Lab notebook: a 63-residue minibinder against a DUF2383 domain protein

The target is a DUF2383 domain-containing protein from Microbulbifer, and the sequence used may be one domain of it. The binder is a minibinder of 63 residues, built from four short helices. Structures and outcomes alike are computed; nothing here has been tested at the bench.

Target sequence: MKTFKQAHEVLKAAQKFHLDMAGVYQQLLENAQDNRTQLLLKHLHEHELRMANNLKNYGAVAEQKVMQTWLQYTHEESAGELVQKLYLSDKPSIDEINKLGQEVDRYFSELYHAVYGSIESAEVKEVFENLKHIQDKERITLSMATNSLWDM

Starting design: MTKEEAYERLKELSKGDEDLEEVVSDIIKQDALTEEGLEDFITEIVEDGGEYIKEALESAKNN

In silico complex, binder last:
Amino acid sequence: MKTFKQAHEVLKAAQKFHLDMAGVYQQLLENAQDNRTQLLLKHLHEHELRMANNLKNYGAVAEQKVMQTWLQYTHEESAGELVQKLYLSDKPSIDEINKLGQEVDRYFSELYHAVYGSIESAEVKEVFENLKHIQDKERITLSMATNSLWDM
Amino acid sequence: MTKEEAYERLKELSKGDEDLEEVVSDIIKQDALTEEGLEDFITEIVEDGGEYIKEALESAKNN
């Protein structure tokens, strides 16, 4: 499905997706019985909340003319649709939860790349480059936190 | 098509529709999109009368 938005609405949609994923991880956390699974879900939940907050803060300080730029991309997928596509069990394993996190990462990488590819303006491109950079930095932080789970 | 050709096509296609004219005017002023990005807007107007673009304008004004 094709979606048309101004850049500020792309940021708001991304923020909503992160908040929805935080809710997904929280629901999984409430049902988890294993300590390592609980810690992983807590890290993923906190990661999604940090990403939502980063998008909110970035949108608040970005230039209005850049934020009003009209954009198009091929489809908008809800967090629920993405989770449903993965066919997770009622009590997913650590591997299944990591796969979900990887698919969320891939979704945003593809989203920012697609928007970046249709833009010539350096100022607008910088927004999406910064968003990708923020996401990559958080992925490293998350990877370090999840790697420490195996030391437990 | 060239970017200039795409702008002229957008102006022609939006003529007479105040909402489409507003978005197209913004797109031309901003000059931020590639030819491929402009073709996506042209395609929506040609195939669907620009309904998704007009919905997007209403959404943007309410946010």

In the starting model, the binder covers a patch made from the target's first strand (Phe4, Gln6), the strand around Trp70 and Gln72, the helix residue Glu9, and the loop from Ser118 to Glu120. Binder helix 2 lies along Trp70, through Val23, Asp26 and Ile27, while Gln30 uses its side chain to hydrogen-bond the backbone of Gln68 and Trp70. The loop after it runs beside the target's loop, with Ala32 and Thr34 making backbone-to-backbone hydrogen bonds to Glu120 and Ser118. Helix 3 places Asp40 against Gln72 and Phe41 against Phe4. Helix 4 brings Ile53 to Phe4, Ala56 and Leu57 to Trp70, and Ser59 to Glu9. Near the binder's start, Lys3 forms a salt bridge with Glu120. This is the first working design, and each mutation below is made on the working design of the moment.

The first design carries Ala56Asp, on helix 4. Logged Ala56Asp: predicted affinity for the target worsened. Ala56 rests on the target's Trp70. Asp56 turns instead to Lys5, touching it and forming a salt bridge, but contact with Trp70 is gone, and Asp26 also loses its hydrogen bond and packing there. Asp40 no longer touches Gln72. A likely reason is that a charged side chain is a poor replacement for a small nonpolar one beside an aromatic ring, even with a new salt bridge. The starting design stays the working design.

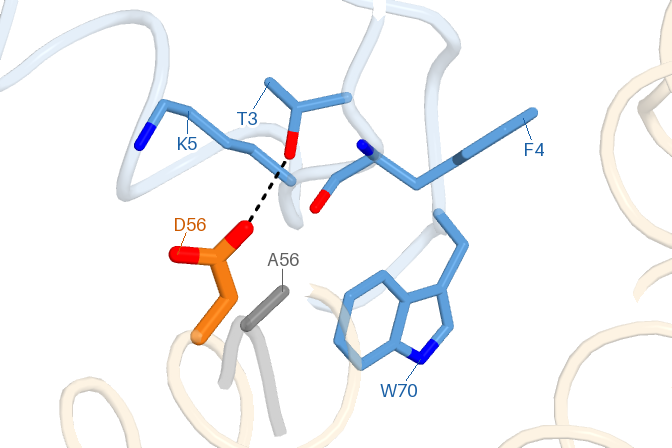
Close-up of Ala56Asp, with the old side chain in gray, the new one in orange and target residues Thr3, Phe4, Lys5 and Trp70 in blue. The close-ups each come from a single predicted structure, whose polar contacts are dashed; the discussion ignores those that don't recur across predictions.

The next design changes helix 2 with Asp26Glu. Under Asp26Glu, binding to the target is predicted to be worse. Asp26 both hydrogen-bonds to the target's Trp70 and lies against it. Glu26 keeps the hydrogen bond but loses the packing. The charge is the same and the side chain only one carbon longer, so the lost contact with the ring may be what costs the design. The working design is unchanged.

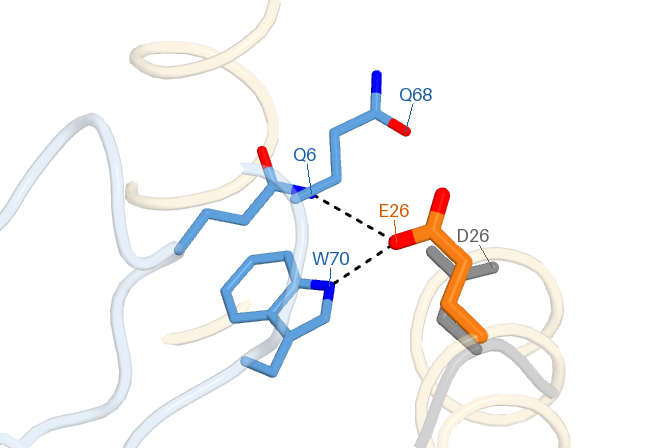
Close-up of Asp26Glu, with target residues Gln6, Gln68 and Trp70.

Two mutations come together here: Asp26Gln on helix 2 and Phe41Trp on helix 3. The effect of Asp26Gln + Phe41Trp on binding, judged against the working design, is a predicted improvement. Gln26 keeps both the hydrogen bond to the target's Trp70 and the packing on it, now without a charge. Phe41 reaches only Phe4, whereas Trp41 reaches Phe4, Trp70 and Gln72 and adds a hydrogen bond to Gln72. Ala60 also comes to rest on Trp70. The larger aromatic surface of Trp41 probably helps, but the pair is not separated, so neither mutation can claim the gain. Both are carried forward in the new working design.

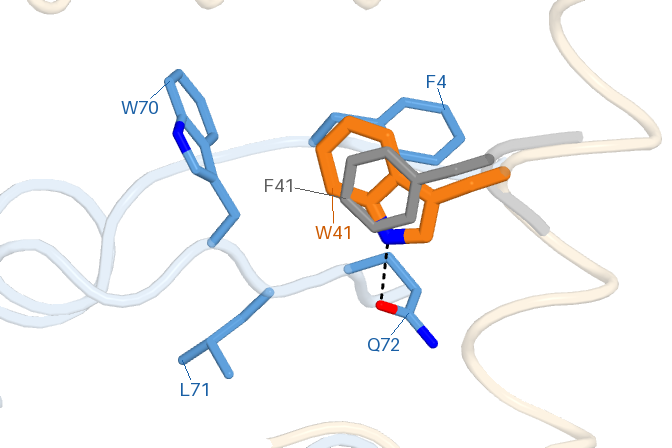
Close-up of Phe41Trp, with target residues Phe4, Trp70, Leu71 and Gln72.

The next pair is Thr34Ile, in the loop after helix 2, and Ser59Lys, near the end of helix 4. Thr34Ile + Ser59Lys in the binder: predicted to weaken binding to the target by a large margin. In the working design, Thr34 hydrogen-bonds the backbone of the target's Ser118 through its side chain as well as its own backbone, and lies against Ser118, Ile119 and Glu120. Ser59 hydrogen-bonds to Glu9. The model cannot place this variant reliably, so there are no new contacts to compare. Ile34 has no polar group on its side chain to replace the threonine's hydrogen bond, which may matter, but the share owed to Lys59 is unknown. Neither mutation is kept.

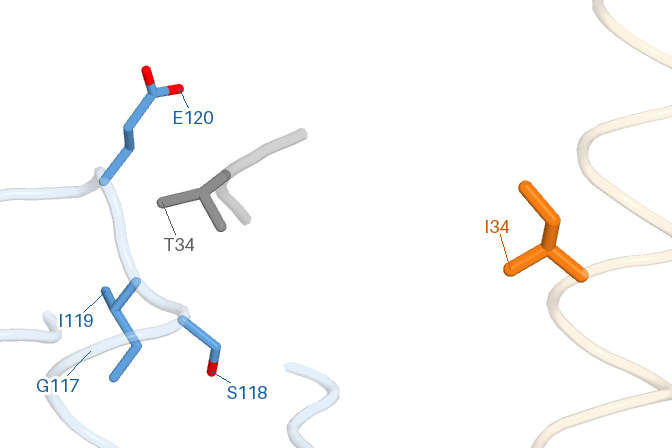
Close-up of Thr34Ile, laid onto the earlier design's pose, with target residues Gly117, Ser118, Ile119 and Glu120.

Asp40Ala follows, on helix 3. As for Asp40Ala, the binder is expected to end up binding about as well as before. Asp40 forms a salt bridge with the target's Lys2, hydrogen-bonds to Gln72 and touches both. Ala40 keeps only the contact with Gln72, and the neighboring Trp41 loses its hydrogen bond to the same residue. That so much polar contact can go at so little predicted cost suggests that the Lys2 salt bridge contributes little here. With no gain, Asp40 stays.

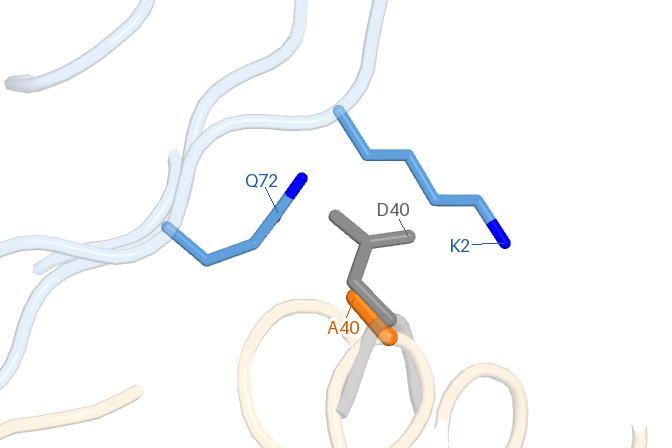
Close-up of Asp40Ala, with target residues Lys2 and Gln72.

Position 40 changes again, this time as Asp40Glu together with Ala56Leu on helix 4. With Asp40Glu + Ala56Leu, the binder likely ranks far below the working design. Glu40 keeps the salt bridge with the target's Lys2 and still touches Gln72, but loses the hydrogen bond to Gln72. Leu56 rests on Phe4 and Trp70, just as Ala56 does. Elsewhere, Thr34 loses its side-chain hydrogen bond to Ser118, Ile53 leaves Phe4 and Ala60 leaves Trp70, while Asn63 gains contact with Lys12. Leucine's extra bulk may push neighboring contacts apart, though the pair leaves that unproven. Asp40 and Ala56 remain.

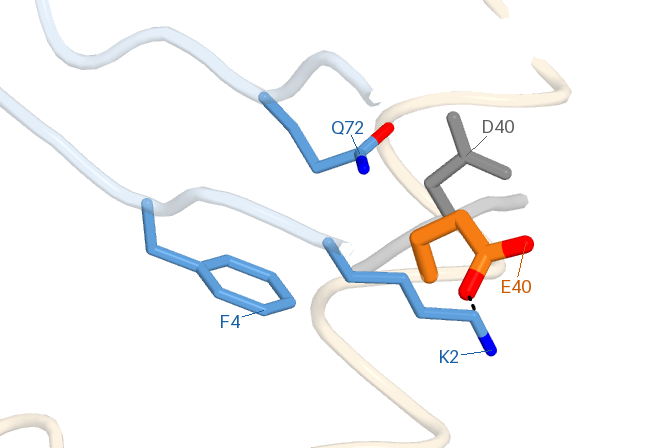
Close-up of Asp40Glu, with target residues Lys2, Phe4 and Gln72.

Attention moves to helix 1 with Lys3Val. Logged Lys3Val: predicted affinity for the target worsened sharply. Lys3 holds a salt bridge with the target's Glu120, and Val3 has no lasting contact with the target at all. Trp41 also loses its hydrogen bond to Gln72, and Ile53 its contact with Phe4. The simplest inference is that a nonpolar side chain has nothing to offer an acidic partner. Lys3 stays.

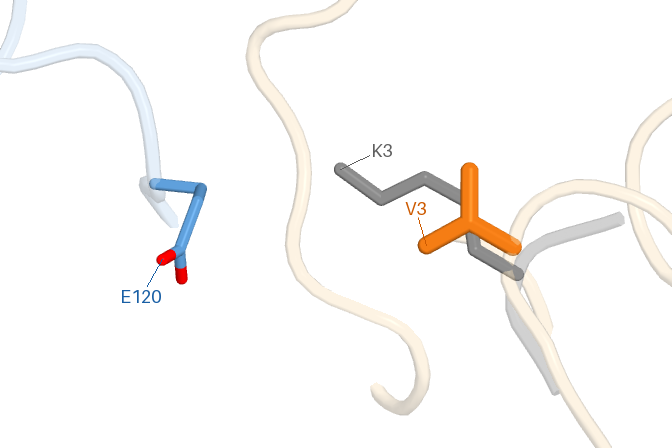
Close-up of Lys3Val, with target residue Glu120.

The same position is then tried as Lys3His. Under Lys3His, binding to the target is predicted to be better. The salt bridge to the target's Glu120 gives way to a hydrogen bond from His3. A polar partner for the acid is therefore kept, which fits the contrast with valine, but the contacts do not show why histidine should outrank lysine. His3 enters the working design.

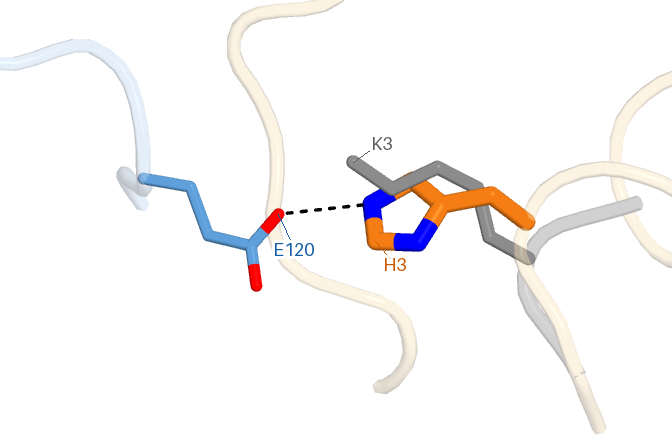
Close-up of Lys3His, with target residue Glu120.

Next come Ala32Ile, in the loop after helix 2, and Trp41Phe, on helix 3. The effect of Ala32Ile + Trp41Phe on binding, judged against the working design, is a large predicted reduction. Ala32 makes backbone-to-backbone hydrogen bonds with the target's Glu120 and Ser121, and Trp41 touches Phe4, Trp70 and Gln72 and hydrogen-bonds to Gln72. No dependable placement emerges for the variant, so its contacts cannot be read. A bulky residue at 32 could disturb the close pairing of the two backbones, but the smaller ring at 41 changes at the same time. Ala32 and Trp41 both stay.

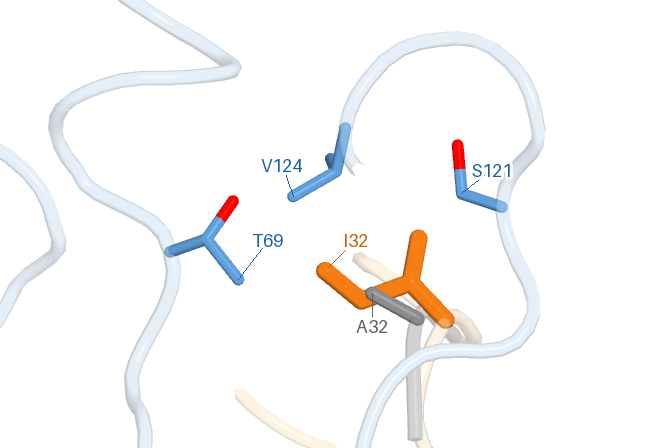
Close-up of Ala32Ile, with target residues Thr69, Ser121 and Val124.

Ser59Ile is made alone, near the end of helix 4. Ser59Ile in the binder: predicted to weaken binding to the target, and by a lot. Ser59 hydrogen-bonds to the target's Glu9, and isoleucine's side chain cannot. The model gives no trustworthy position for the variant, so the lost hydrogen bond is only a probable reason. Ser59 is kept.

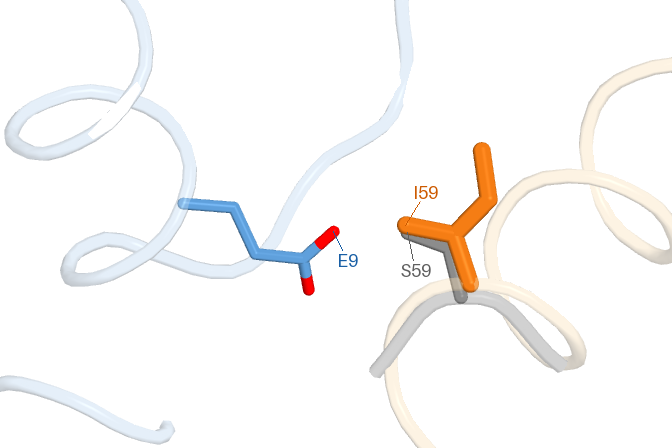
Close-up of Ser59Ile, with target residue Glu9.

Ser59Ile returns in company with Asp40Glu. As for Asp40Glu + Ser59Ile, the binder is predicted to end up binding far worse. Glu40 touches the target's Gln72 but loses the hydrogen bond to it and every contact with Lys2. Ile59 has only a marginal touch on Glu9. Nearby, Ala60 loses its packing on Gln6 and its backbone hydrogen bond to Glu9, and Tyr52 loses Met1. Since Ser59Ile alone already brings a large predicted loss, it probably accounts for much of this one; what Glu40 adds stays unclear. The working design is unchanged.

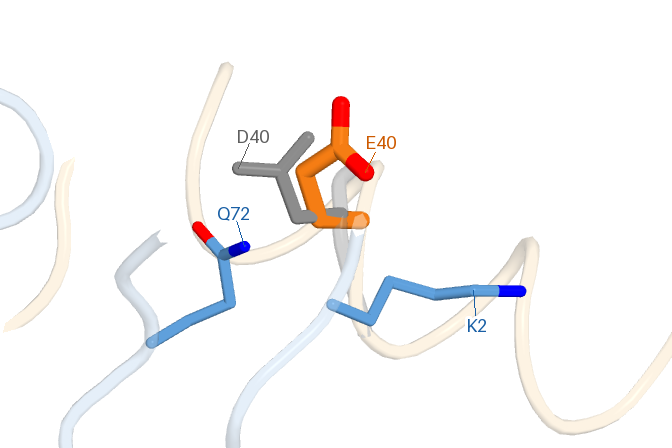
Close-up of Asp40Glu, with target residues Lys2 and Gln72.

His3Lys, which restores the original residue on helix 1, is paired with Gly37Ala at helix 3. With His3Lys + Gly37Ala, the binder likely ranks below the working design. Lys3 regains its salt bridge with the target's Glu120, and Ala37 settles against Ser118, where Gly37 has only slight contact. Against that, Thr34 loses its side-chain hydrogen bond to the Ser118 backbone and Trp41 its hydrogen bond to Gln72. The return to lysine fits the earlier preference for histidine, but the added methyl group at 37 may also disturb the loop. His3 and Gly37 stay.

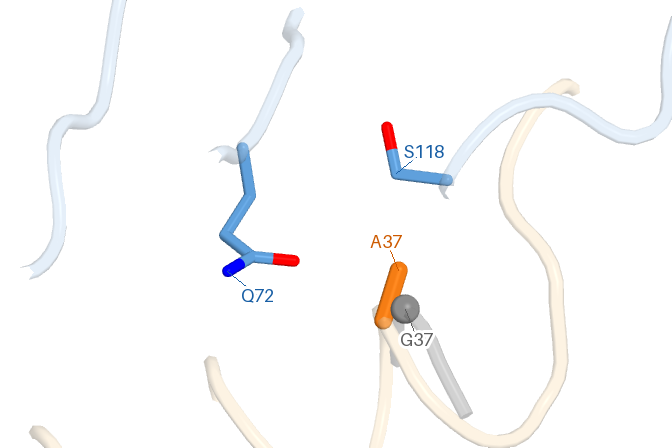
Close-up of Gly37Ala, with target residues Gln72 and Ser118.

Gln30Leu comes next, at the end of helix 2. Logged Gln30Leu: predicted affinity for the target worsened greatly. The side chain of Gln30 hydrogen-bonds the backbone of the target's Gln68 and Trp70 and lies against Thr69. Leucine is of similar size but cannot form those hydrogen bonds, which is the likely reason, although the variant's own pose is too uncertain to inspect. Gln30 is retained.

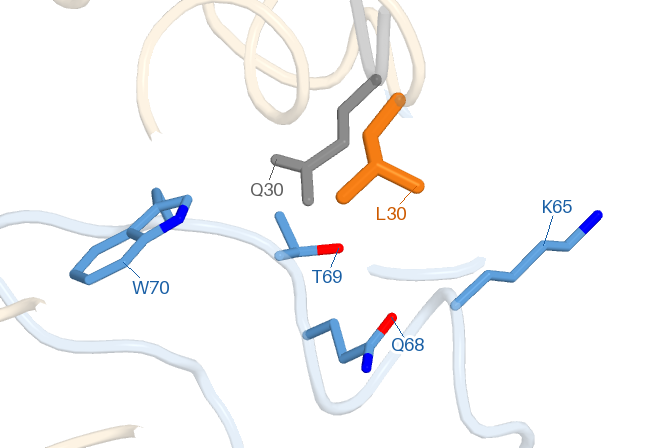
Close-up of Gln30Leu, with target residues Lys65, Gln68, Thr69 and Trp70.

Two mild mutations are combined: Ile27Val on helix 2 and Ala60Ser on helix 4. Under Ile27Val + Ala60Ser, binding to the target is predicted to be essentially unaffected. Val27 rests on the target's Trp70 as Ile27 does. Ser60 keeps its contact with Trp70 but gives up the packing on Gln6 and the backbone hydrogen bond to Glu9, and Ser59 loses its own hydrogen bond to Glu9. The preserved contact with Trp70 may compensate; why losing the Glu9 contacts costs so little is not explained. Ile27 and Ala60 stay.

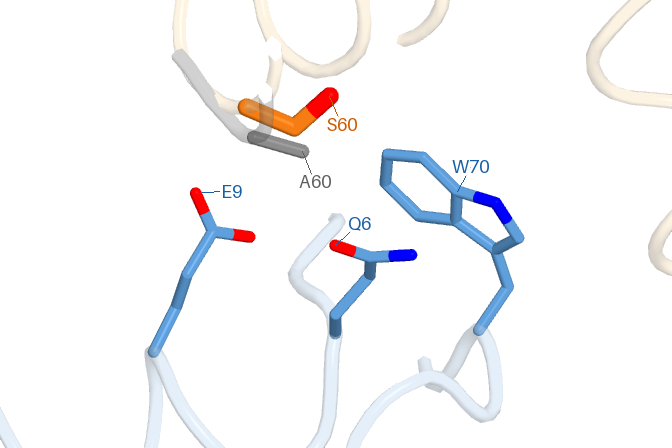
Close-up of Ala60Ser, with target residues Gln6, Glu9 and Trp70.

Tyr52Gln is another helix 4 mutation. The effect of Tyr52Gln on binding, judged against the working design, is predicted to be neutral. Tyr52 lies against the target's Met1 and Phe4, and so does Gln52. With the same neighbors touched, the aromatic ring seems not to be essential here. Tyr52 remains.

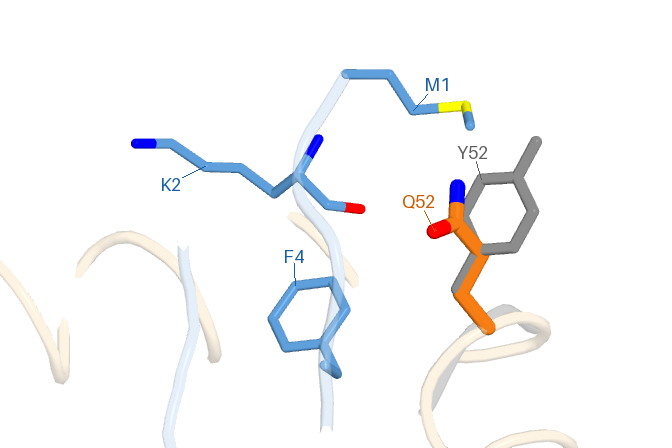
Close-up of Tyr52Gln, with target residues Met1, Lys2 and Phe4.

Helix 3 now takes two adjacent mutations, Asp40Glu and Trp41Ile. Asp40Glu + Trp41Ile in the binder: predicted to strengthen binding to the target. Glu40 keeps its hydrogen bond and contact with Gln72 but leaves Lys2. Ile41 still touches Phe4 and Gln72, while giving up Trp70 and the hydrogen bond to Gln72. Around it, Val23 and Ile27 reach Phe4 and Leu33 reaches Leu71. There is a price in the loop, where Ala32 loses its backbone hydrogen bond to Ser121 and Thr34 both of its hydrogen bonds to Ser118. The smaller Ile41 may let the neighboring nonpolar residues close in, but the two mutations are not tested apart. Both join the working design.

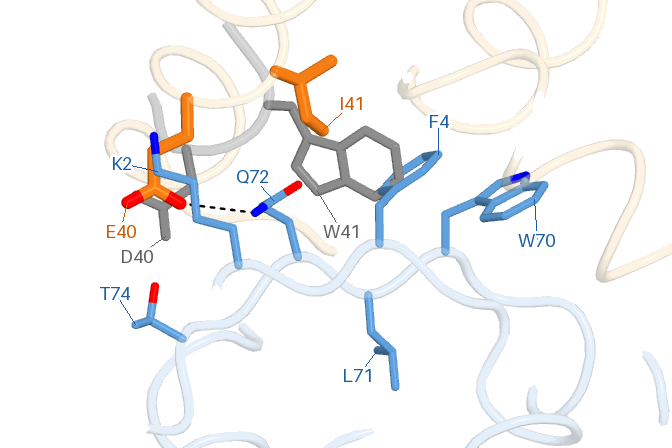
Close-up of Trp41Ile and Asp40Glu, with target residues Lys2, Phe4, Trp70, Leu71, Gln72 and Thr74.

This is the best design overall, predicted to bind far better than the starting one. It differs from the start by Lys3His, Asp26Gln, Asp40Glu and Phe41Ile, the last reached by way of tryptophan.

Final design: MTHEEAYERLKELSKGDEDLEEVVSQIIKQDALTEEGLEEIITEIVEDGGEYIKEALESAKNN

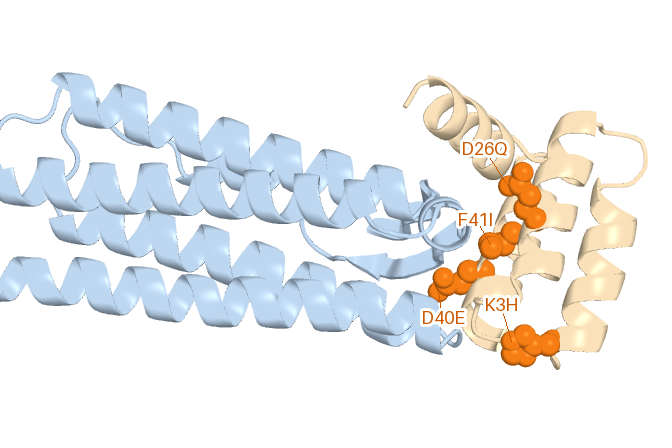
The whole final complex, with the target in pale blue, the binder in pale orange and the side chains that differ from the start as orange spheres.

What this target wants, as far as the predictions go, is a nonpolar surface over Phe4 and Trp70, framed by well-placed polar contacts. In the final model, Val23, Ile27, Ile41, Ile53 and Ala56 supply most of that surface. Position 56 favors small, uncharged alanine: aspartate is predicted to be worse, and leucine appears only in a pair that does badly. Position 27 seems to accept valine as well as isoleucine. At 41, tryptophan and then isoleucine each arrive in improved pairs, so a nonpolar side chain suits the site, but the best size remains open.

The polar positions are more exacting. Position 30 needs glutamine's hydrogen bonds to the target backbone, and leucine there is predicted to be very costly. Position 59 favors serine facing Glu9 and should not become isoleucine; lysine is doubtful, having been tried only alongside Thr34Ile. Position 3 wants a polar partner for Glu120, with histidine predicted above lysine and valine far below both. At 26, glutamine looks promising beside Trp70, though its gain is shared with Phe41Trp, while glutamate is predicted to be worse than aspartate.

In the loop, keeping Ala32 and Thr34 is the cautious choice, since both isoleucine replacements sit in pairs with large predicted losses. Gly37 is likewise safest left alone, though alanine there was never tested by itself. Positions 40 and 52 are more forgiving: alanine matches aspartate at 40, and glutamine matches tyrosine at 52. Above all, the predictions advise against trading a contact with Trp70 for a new salt bridge, or a hydrogen-bonding side chain for a greasy one where the target offers a polar partner.